User: The target is a bacterial ABM domain-containing protein, and the binder is a nanobody, numbered sequentially along its chain.

Target: MFARVITVHAQPGKIDEAATVYRDSIIPAAKNQKGFKDAMLLTDPVTGKGISVTLWETEADQKASEASGYVSQQLAKIVPLLAGPPVRESFVVSAKG

Starting binder: QVQLQESGGGLVQAGGSLRLSCAASGTILSDNIMGWYRQAPGKEREFVAAILGGSLRLYADSVKGRFTISRDNAKNTVYLQMNSLKPEDTAVYYCAVLSFDRSRRSNIDYWGQGTQVTVSS

Structure prediction before any mutation:
Amino acid sequence: MFARVITVHAQPGKIDEAATVYRDSIIPAAKNQKGFKDAMLLTDPVTGKGISVTLWETEADQKASEASGYVSQQLAKIVPLLAGPPVRESFVVSAKG
Amino acid sequence: QVQLQESGGGLVQAGGSLRLSCAASGTILSDNIMGWYRQAPGKEREFVAAILGGSLRLYADSVKGRFTISRDNAKNTVYLQMNSLKPEDTAVYYCAVLSFDRSRRSNIDYWGQGTQVTVSS
Repeated sequence: MFARVITVHAQPGKIDEAATVYRDSIIPAAKNQKGFKDAMLLTDPVTGKGISVTLWETEADQKASEASGYVSQQLAKIVPLLAGPPVRESFVVSAKG
Repeated sequence: QVQLQESGGGLVQAGGSLRLSCAASGTILSDNIMGWYRQAPGKEREFVAAILGGSLRLYADSVKGRFTISRDNAKNTVYLQMNSLKPEDTAVYYCAVLSFDRSRRSNIDYWGQGTQVTVSS
């Protein structure tokens, strides 16, 4: 199982709007991707920091979602709300409870 | 390693125009979302414009109709055409990679060093 982790910082006052877009638009789109397992968005409303974690069954499924343009399409929904570029990282899920 | 170099800033009178350039190395810009951000003295950095693919261009409301983002894939360069400039556009403008890299390298040098734009009344 593999994870895509995307860290963002929202512009002042925009973190709640970004979270709403994540819940109402990004998560539904993610559920349609092959190999999608789970998603969560962690936010700090004081700093405007957000961390998106999406889980994928295989590395191939995660990479296919990137190569198809799916991730860029989702990021485009929130880029105007951000104070800077998202930071994207990939991980192996070594343990999960 | 991604490196971004902005150029084209300067001093201009209100109503004037400038064209900013961002040349990239260590990545292929056509595979990434590229963006421009700006930071005025005493303010937080704010989004200006972004480009993804051939046709998707995003703008902050404060610059719509005045600024145009574009790219030249042969030169690996992104442009920001700024027209009808106002004193409130005065800021350091930063090129940014909104990266879509499958490797751990994507988190290095997301920002250029910045180019100053000063709009006098």

Model: The structures and outcomes I describe are computed rather than measured, and real binding may differ.

User: The binder's Ile33, in CDR1, rests against the target's Ser72 and Leu75. If we put threonine in its place, do we lose affinity?

Model: Yes, predicted affinity falls. The mutant has no reliable placement on the target, perhaps because threonine is too small and polar for this helical patch.

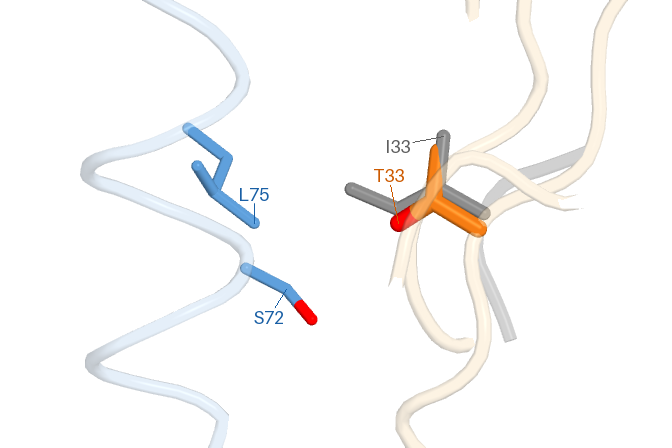
Threonine (orange) in place of Ile33 (gray), with target Ser72 and Leu75 (blue). These views use one predicted model apiece and draw its polar contacts as dashes; a bond that most other predictions lack is treated as absent in the text.

User: Does glycine in place of Ala96, a CDR3 residue that grazes target Pro85, enhance binding?

Model: No, it reduces predicted binding, and the pose becomes uncertain. So slight a contact explains little, though glycine may loosen the base of the loop.

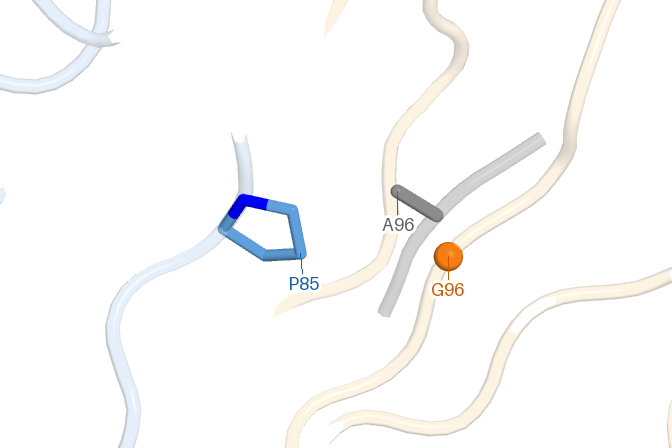
Glycine in place of Ala96, with target Pro85.

User: Tyr110 in CDR3 lies against target Pro85. Should a mutant with asparagine there bind worse than the best design so far?

Model: No, it should bind about the same. Asparagine makes no lasting contact, suggesting that the ring is dispensable, but the change is not kept.

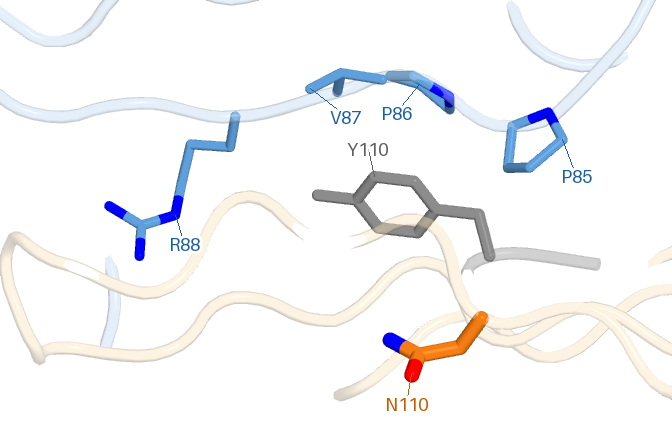
Asparagine in place of Tyr110, with target Pro85 through Arg88.

User: Does valine in place of Ile33, beside target Ser72 and Leu75, strengthen the binder's hold?

Model: No, modelled binding gets weaker, with no dependable pose. Since nonpolar valine loses as threonine does, isoleucine's extra carbon probably matters.

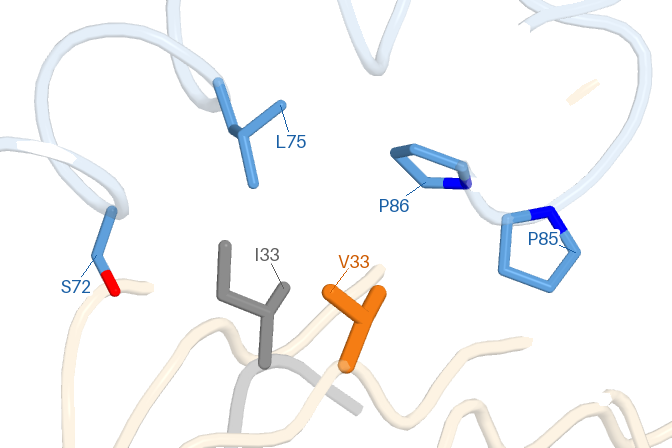
Valine in place of Ile33, with target Ser72, Leu75, Pro85 and Pro86.

User: Ser106 in CDR3 only brushes target Arg88. Is binding enhanced by leucine in its place?

Model: No, it is predicted to diminish. The binder cannot be placed with confidence, so contacts offer no explanation.

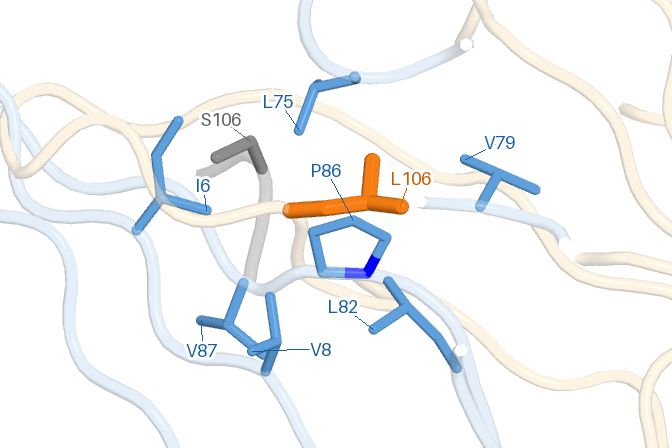
Leucine in place of Ser106, overlaid on the earlier pose, with target residues including Leu75, Val79 and Pro86.

User: What is the expected affinity change for arginine in place of Ala50, a CDR2 residue that scarcely reaches target Val79?

Model: A decrease, and no clear pose emerges. A long, charged side chain may fit poorly beside that nonpolar surface.

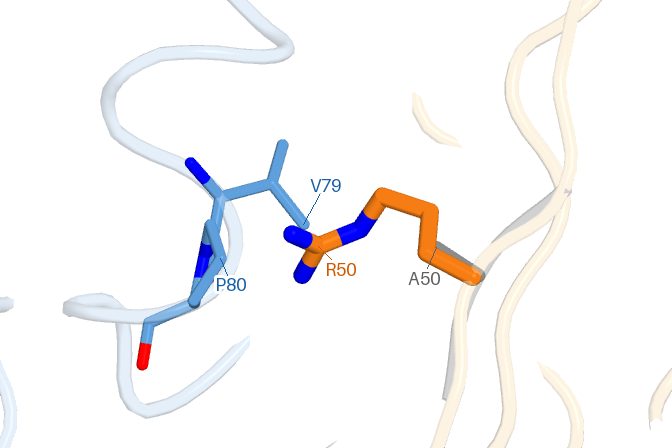
Arginine in place of Ala50, overlaid on the earlier pose, with target Val79 and Pro80.

User: Take glutamine in place of Ile33, phenylalanine in place of Ala50, threonine in place of Leu52 and tyrosine in place of Asp101. Ile33 meets target Ser72 and Leu75, Leu52 also meets Ser72, and Ala50 and Asp101 skim target Val79 and Arg88 respectively. Do we lose affinity?

Model: Yes, computed affinity falls, and the pose is unreliable. Losing Ile33 may contribute, but the four changes cannot be separated.

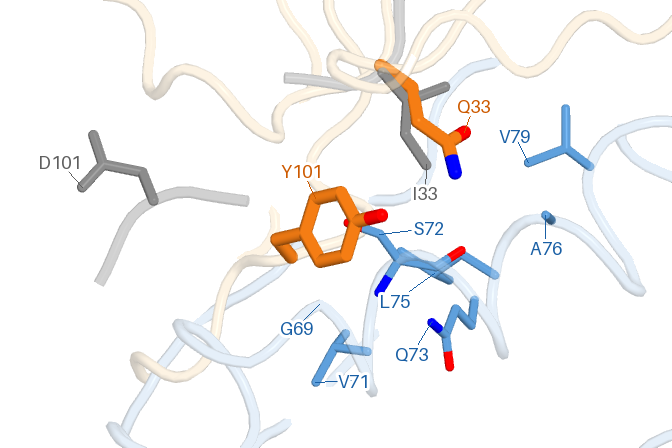
Glutamine in place of Ile33 and tyrosine in place of Asp101, overlaid on the earlier pose, with target residues including Ser72 and Leu75.

User: Does tryptophan in place of Tyr110, on target Pro85, enhance binding?

Model: No, predicted binding is essentially unaltered. Tryptophan also lies on Pro85, and the larger ring seems to add nothing. The starting binder remains the best design so far.

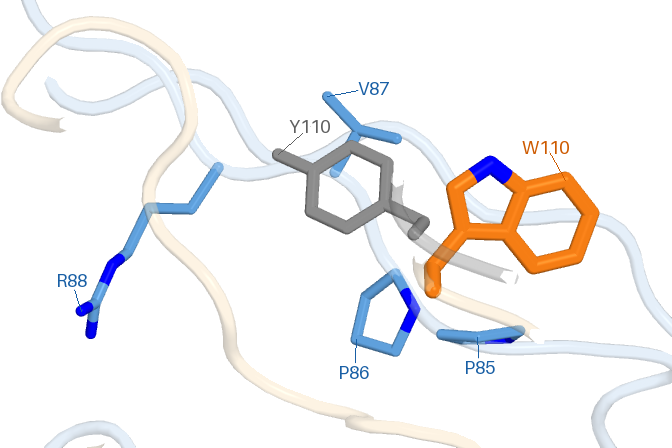
Tryptophan in place of Tyr110, with target Pro85 through Arg88.

User: Arg102 in CDR3 has only glancing contact with target Lys63 and Arg88. Should a mutant with glutamine there bind worse?

Model: No, it should bind better, and it becomes the best design so far. Gln102 sits against target Val87 and forms a backbone-to-backbone hydrogen bond with Arg88, while binder Ser103 gains contact with target Glu89. The loop probably settles better along this strand.

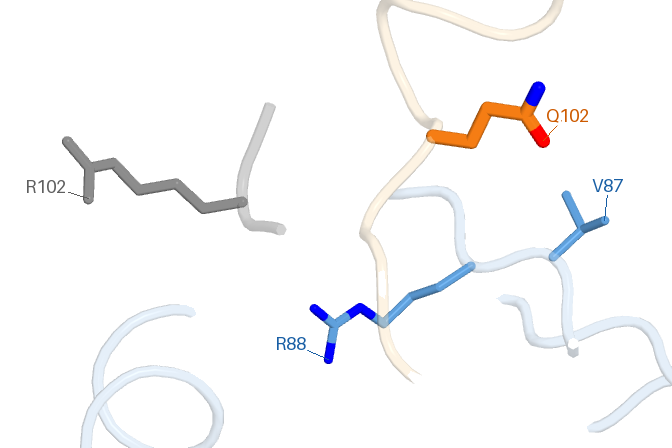
Glutamine in place of Arg102, with the old binder overlaid on the new pose beside target Val87 and Arg88.

User: With Gln102 carried forward, does phenylalanine in place of Leu52, which touches target Ser72 from CDR2, strengthen the hold?

Model: No, predicted binding gets weaker. The ring meets target Leu75 and Val79 instead, and binder Ser103 loses target Glu89. The added bulk may disturb the fit farther along the interface.

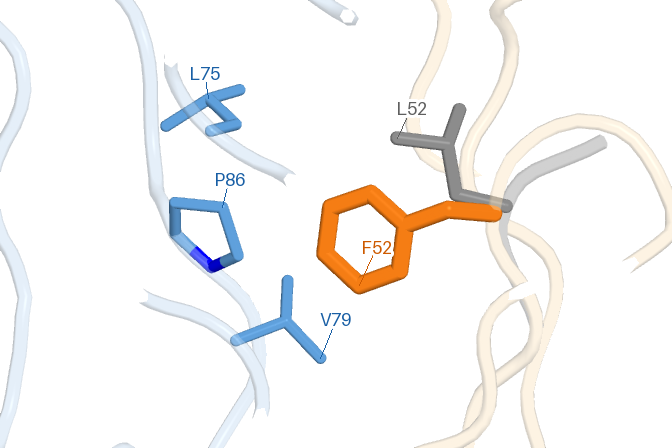
Phenylalanine in place of Leu52, with the old binder overlaid on the new pose beside target Leu75, Val79 and Pro86.

User: Asn32 in CDR1 has no consistent target contact. Is binding enhanced by glutamine in its place?

Model: No, it is essentially unaltered in the prediction. Glutamine finds no steady partner either, which likely explains why. Asn32 stays.

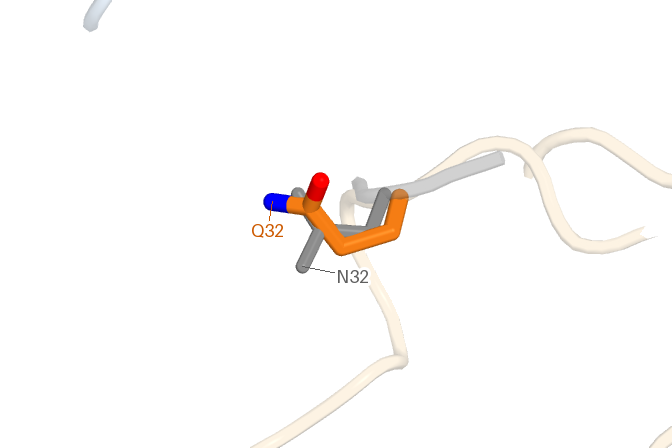
Glutamine in place of Asn32, with no target residue near enough to draw.

User: Leu98 in CDR3 sits on target Val79 and Pro85. What is the expected affinity change with tryptophan there?

Model: A decrease. Tryptophan contacts target Leu75, Pro85, Pro86 and Arg88 and hydrogen-bonds to the Pro86 backbone, but the binder shifts. Its Ile33 leaves target Ser72 and Ala76, and its Ser99 loses a backbone hydrogen bond to target Arg88. Making room for the ring apparently costs more than it returns.

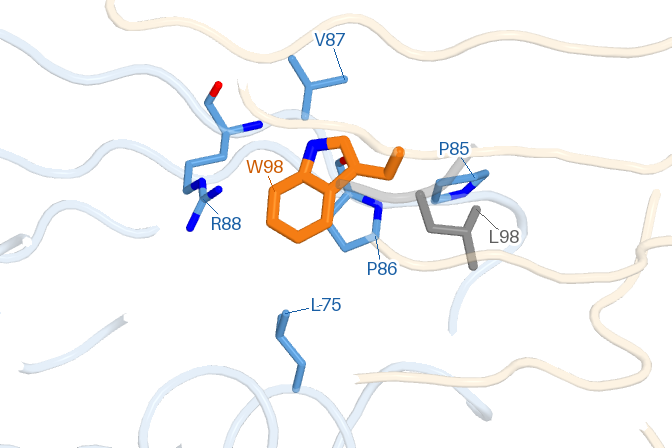
Tryptophan in place of Leu98, with the old binder overlaid on the new pose beside target Leu75 and Pro85 through Arg88.

User: The backbone of Asp31 in CDR1 hydrogen-bonds to target Ser72. If we put serine there, do we lose affinity?

Model: No, predicted affinity is kept. The bond persists, presumably because it does not need the side chain. Asp31 stays.

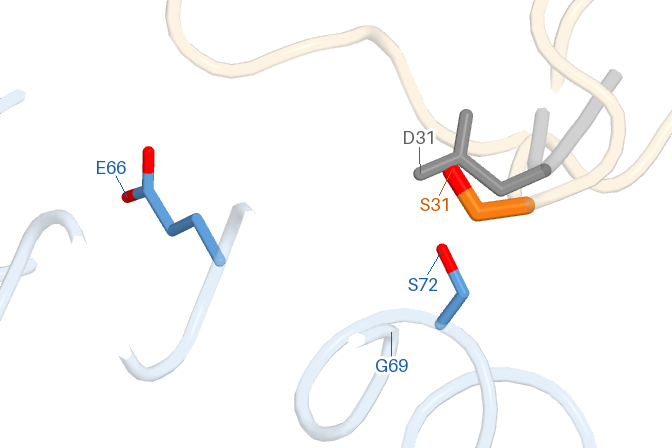
Serine in place of Asp31, with target Glu66, Gly69 and Ser72.

User: Leu58 in CDR2 covers target Ala76 and Pro80. Does proline in its place enhance binding?

Model: No, it reduces modelled binding. Proline keeps only Pro80, and the pose moves. Binder Tyr37 gains target Pro85, and binder Leu52 gains target Leu75 and Ala76, but Ile33 comes off the target helix. Proline's shorter reach and constrained backbone may be responsible.

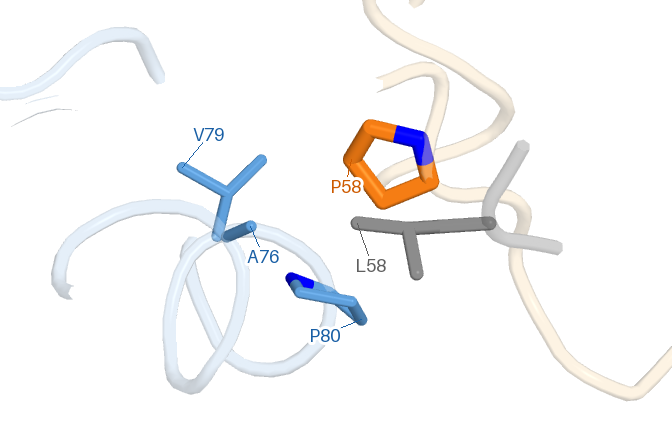
Proline in place of Leu58, with target Ala76, Val79 and Pro80.

User: Take aspartate in place of Leu29, isoleucine in place of Ser99, arginine back in place of Gln102 and aspartate in place of Asn107. Leu29 in CDR1 and Asn107 in CDR3 lack stable contacts, Ser99 and Gln102 bond through their backbones to target Arg88, and Gln102 touches target Val87. Should this mutant bind worse?

Model: No, it should bind better, and all four changes carry forward. Asp107 lies against target Val87 and Arg88, hydrogen-bonding to the latter's backbone and forming a salt bridge with it. The other three make no steady contact. The binder shifts, moving Ile33 from the helix to target Pro86, Tyr37 onto target Pro85 and Leu52 onto target Leu75. The charge pairing plausibly helps, but no single change can be credited.

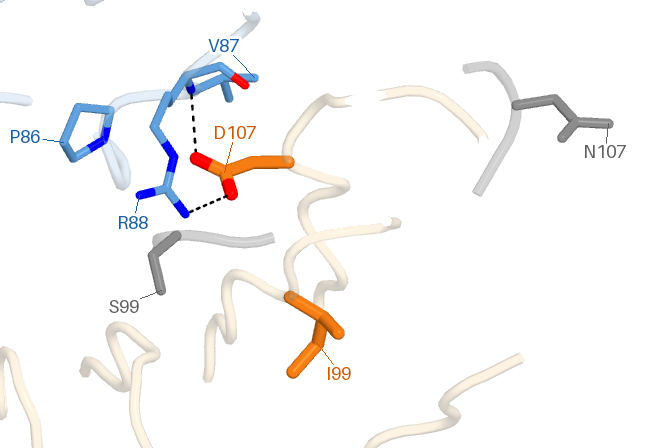
Aspartate in place of Asn107 and isoleucine in place of Ser99, with the old binder overlaid on the new pose beside target Pro86, Val87 and Arg88.

User: Does serine back in place of Ile99, which has no regular target partner, strengthen the hold?

Model: Yes, it strengthens predicted binding, giving a new best design so far. Ser99 and the binder's Asp31 backbone hydrogen-bond to target Ser72. The pose shifts again, returning Ile33 from target Pro86 to Ser72 and Leu75, while Tyr37 and Leu52 give up their recent gains. A small polar residue here seems to help seat the binder on the helix.

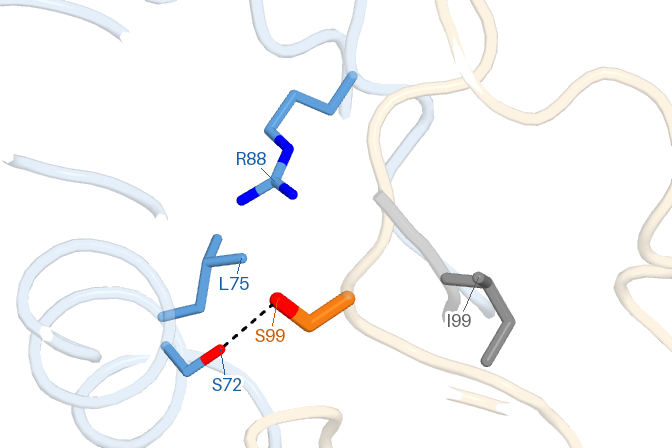
Serine in place of Ile99, with the old binder overlaid on the new pose beside target Ser72, Leu75 and Arg88.

User: Ser103 in CDR3 touches target Ser90 and hydrogen-bonds to its backbone. Is binding enhanced by arginine in its place?

Model: No, it is predicted to be greatly diminished. Arginine holds no lasting contact, binder Asp101 loses target Glu89, and both Asp101 and binder Arg104 lose hydrogen bonds to target Ser90. The long side chain probably dislodges this stretch of loop.

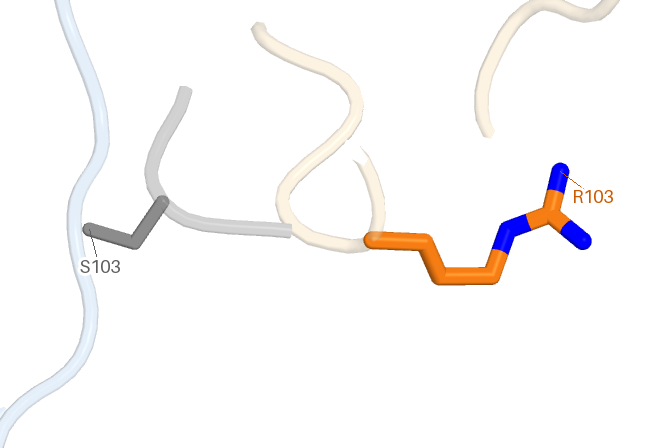
Arginine in place of Ser103, with the old binder overlaid on the new pose and no target residue near enough to draw.

User: Which design is best overall?

Model: The mutant with Ser99 restored, which has a confidently modelled interface and is predicted to bind far better than the start. Its only net changes are aspartates in place of Leu29 and Asn107.

Final binder: QVQLQESGGGLVQAGGSLRLSCAASGTIDSDNIMGWYRQAPGKEREFVAAILGGSLRLYADSVKGRFTISRDNAKNTVYLQMNSLKPEDTAVYYCAVLSFDRSRRSDIDYWGQGTQVTVSS

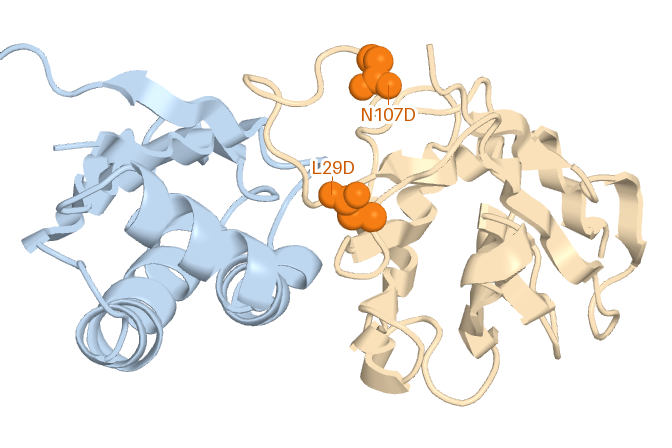
The final complex, with the target pale blue, the binder pale orange and the side chains of Asp29 and Asp107 as orange spheres.

User: What does this target want from a binder?

Model: The predictions favor medium-sized nonpolar side chains along the target's helical surface from Ser72 to Pro80, supplied by binder Ile33, Leu52, Leu58 and Leu98, with Ser99 adding a hydrogen bond. The framework aromatics Tyr37, Phe47 and Trp111 cover target Val79, Pro80 and the loop from Ala83 to Pro85, though no mutant tests them.

They also favor CDR3 hydrogen-bonding along the target strand at Arg88 and Ser90, through the backbone at position 102, Asp101, a small Ser103 and Arg104, which also forms a salt bridge with target Glu66. The two new aspartates are favored as a pair, but neither is among the final pose's main contacts, so their benefit may be indirect.

Binder positions 31, 32 and 110 tolerate the changes tried. The predictions argue against shortening Ile33, enlarging Ala50, Leu52, Leu98 or Ser106, putting proline at 58 or glycine at 96, and above all putting arginine in place of Ser103.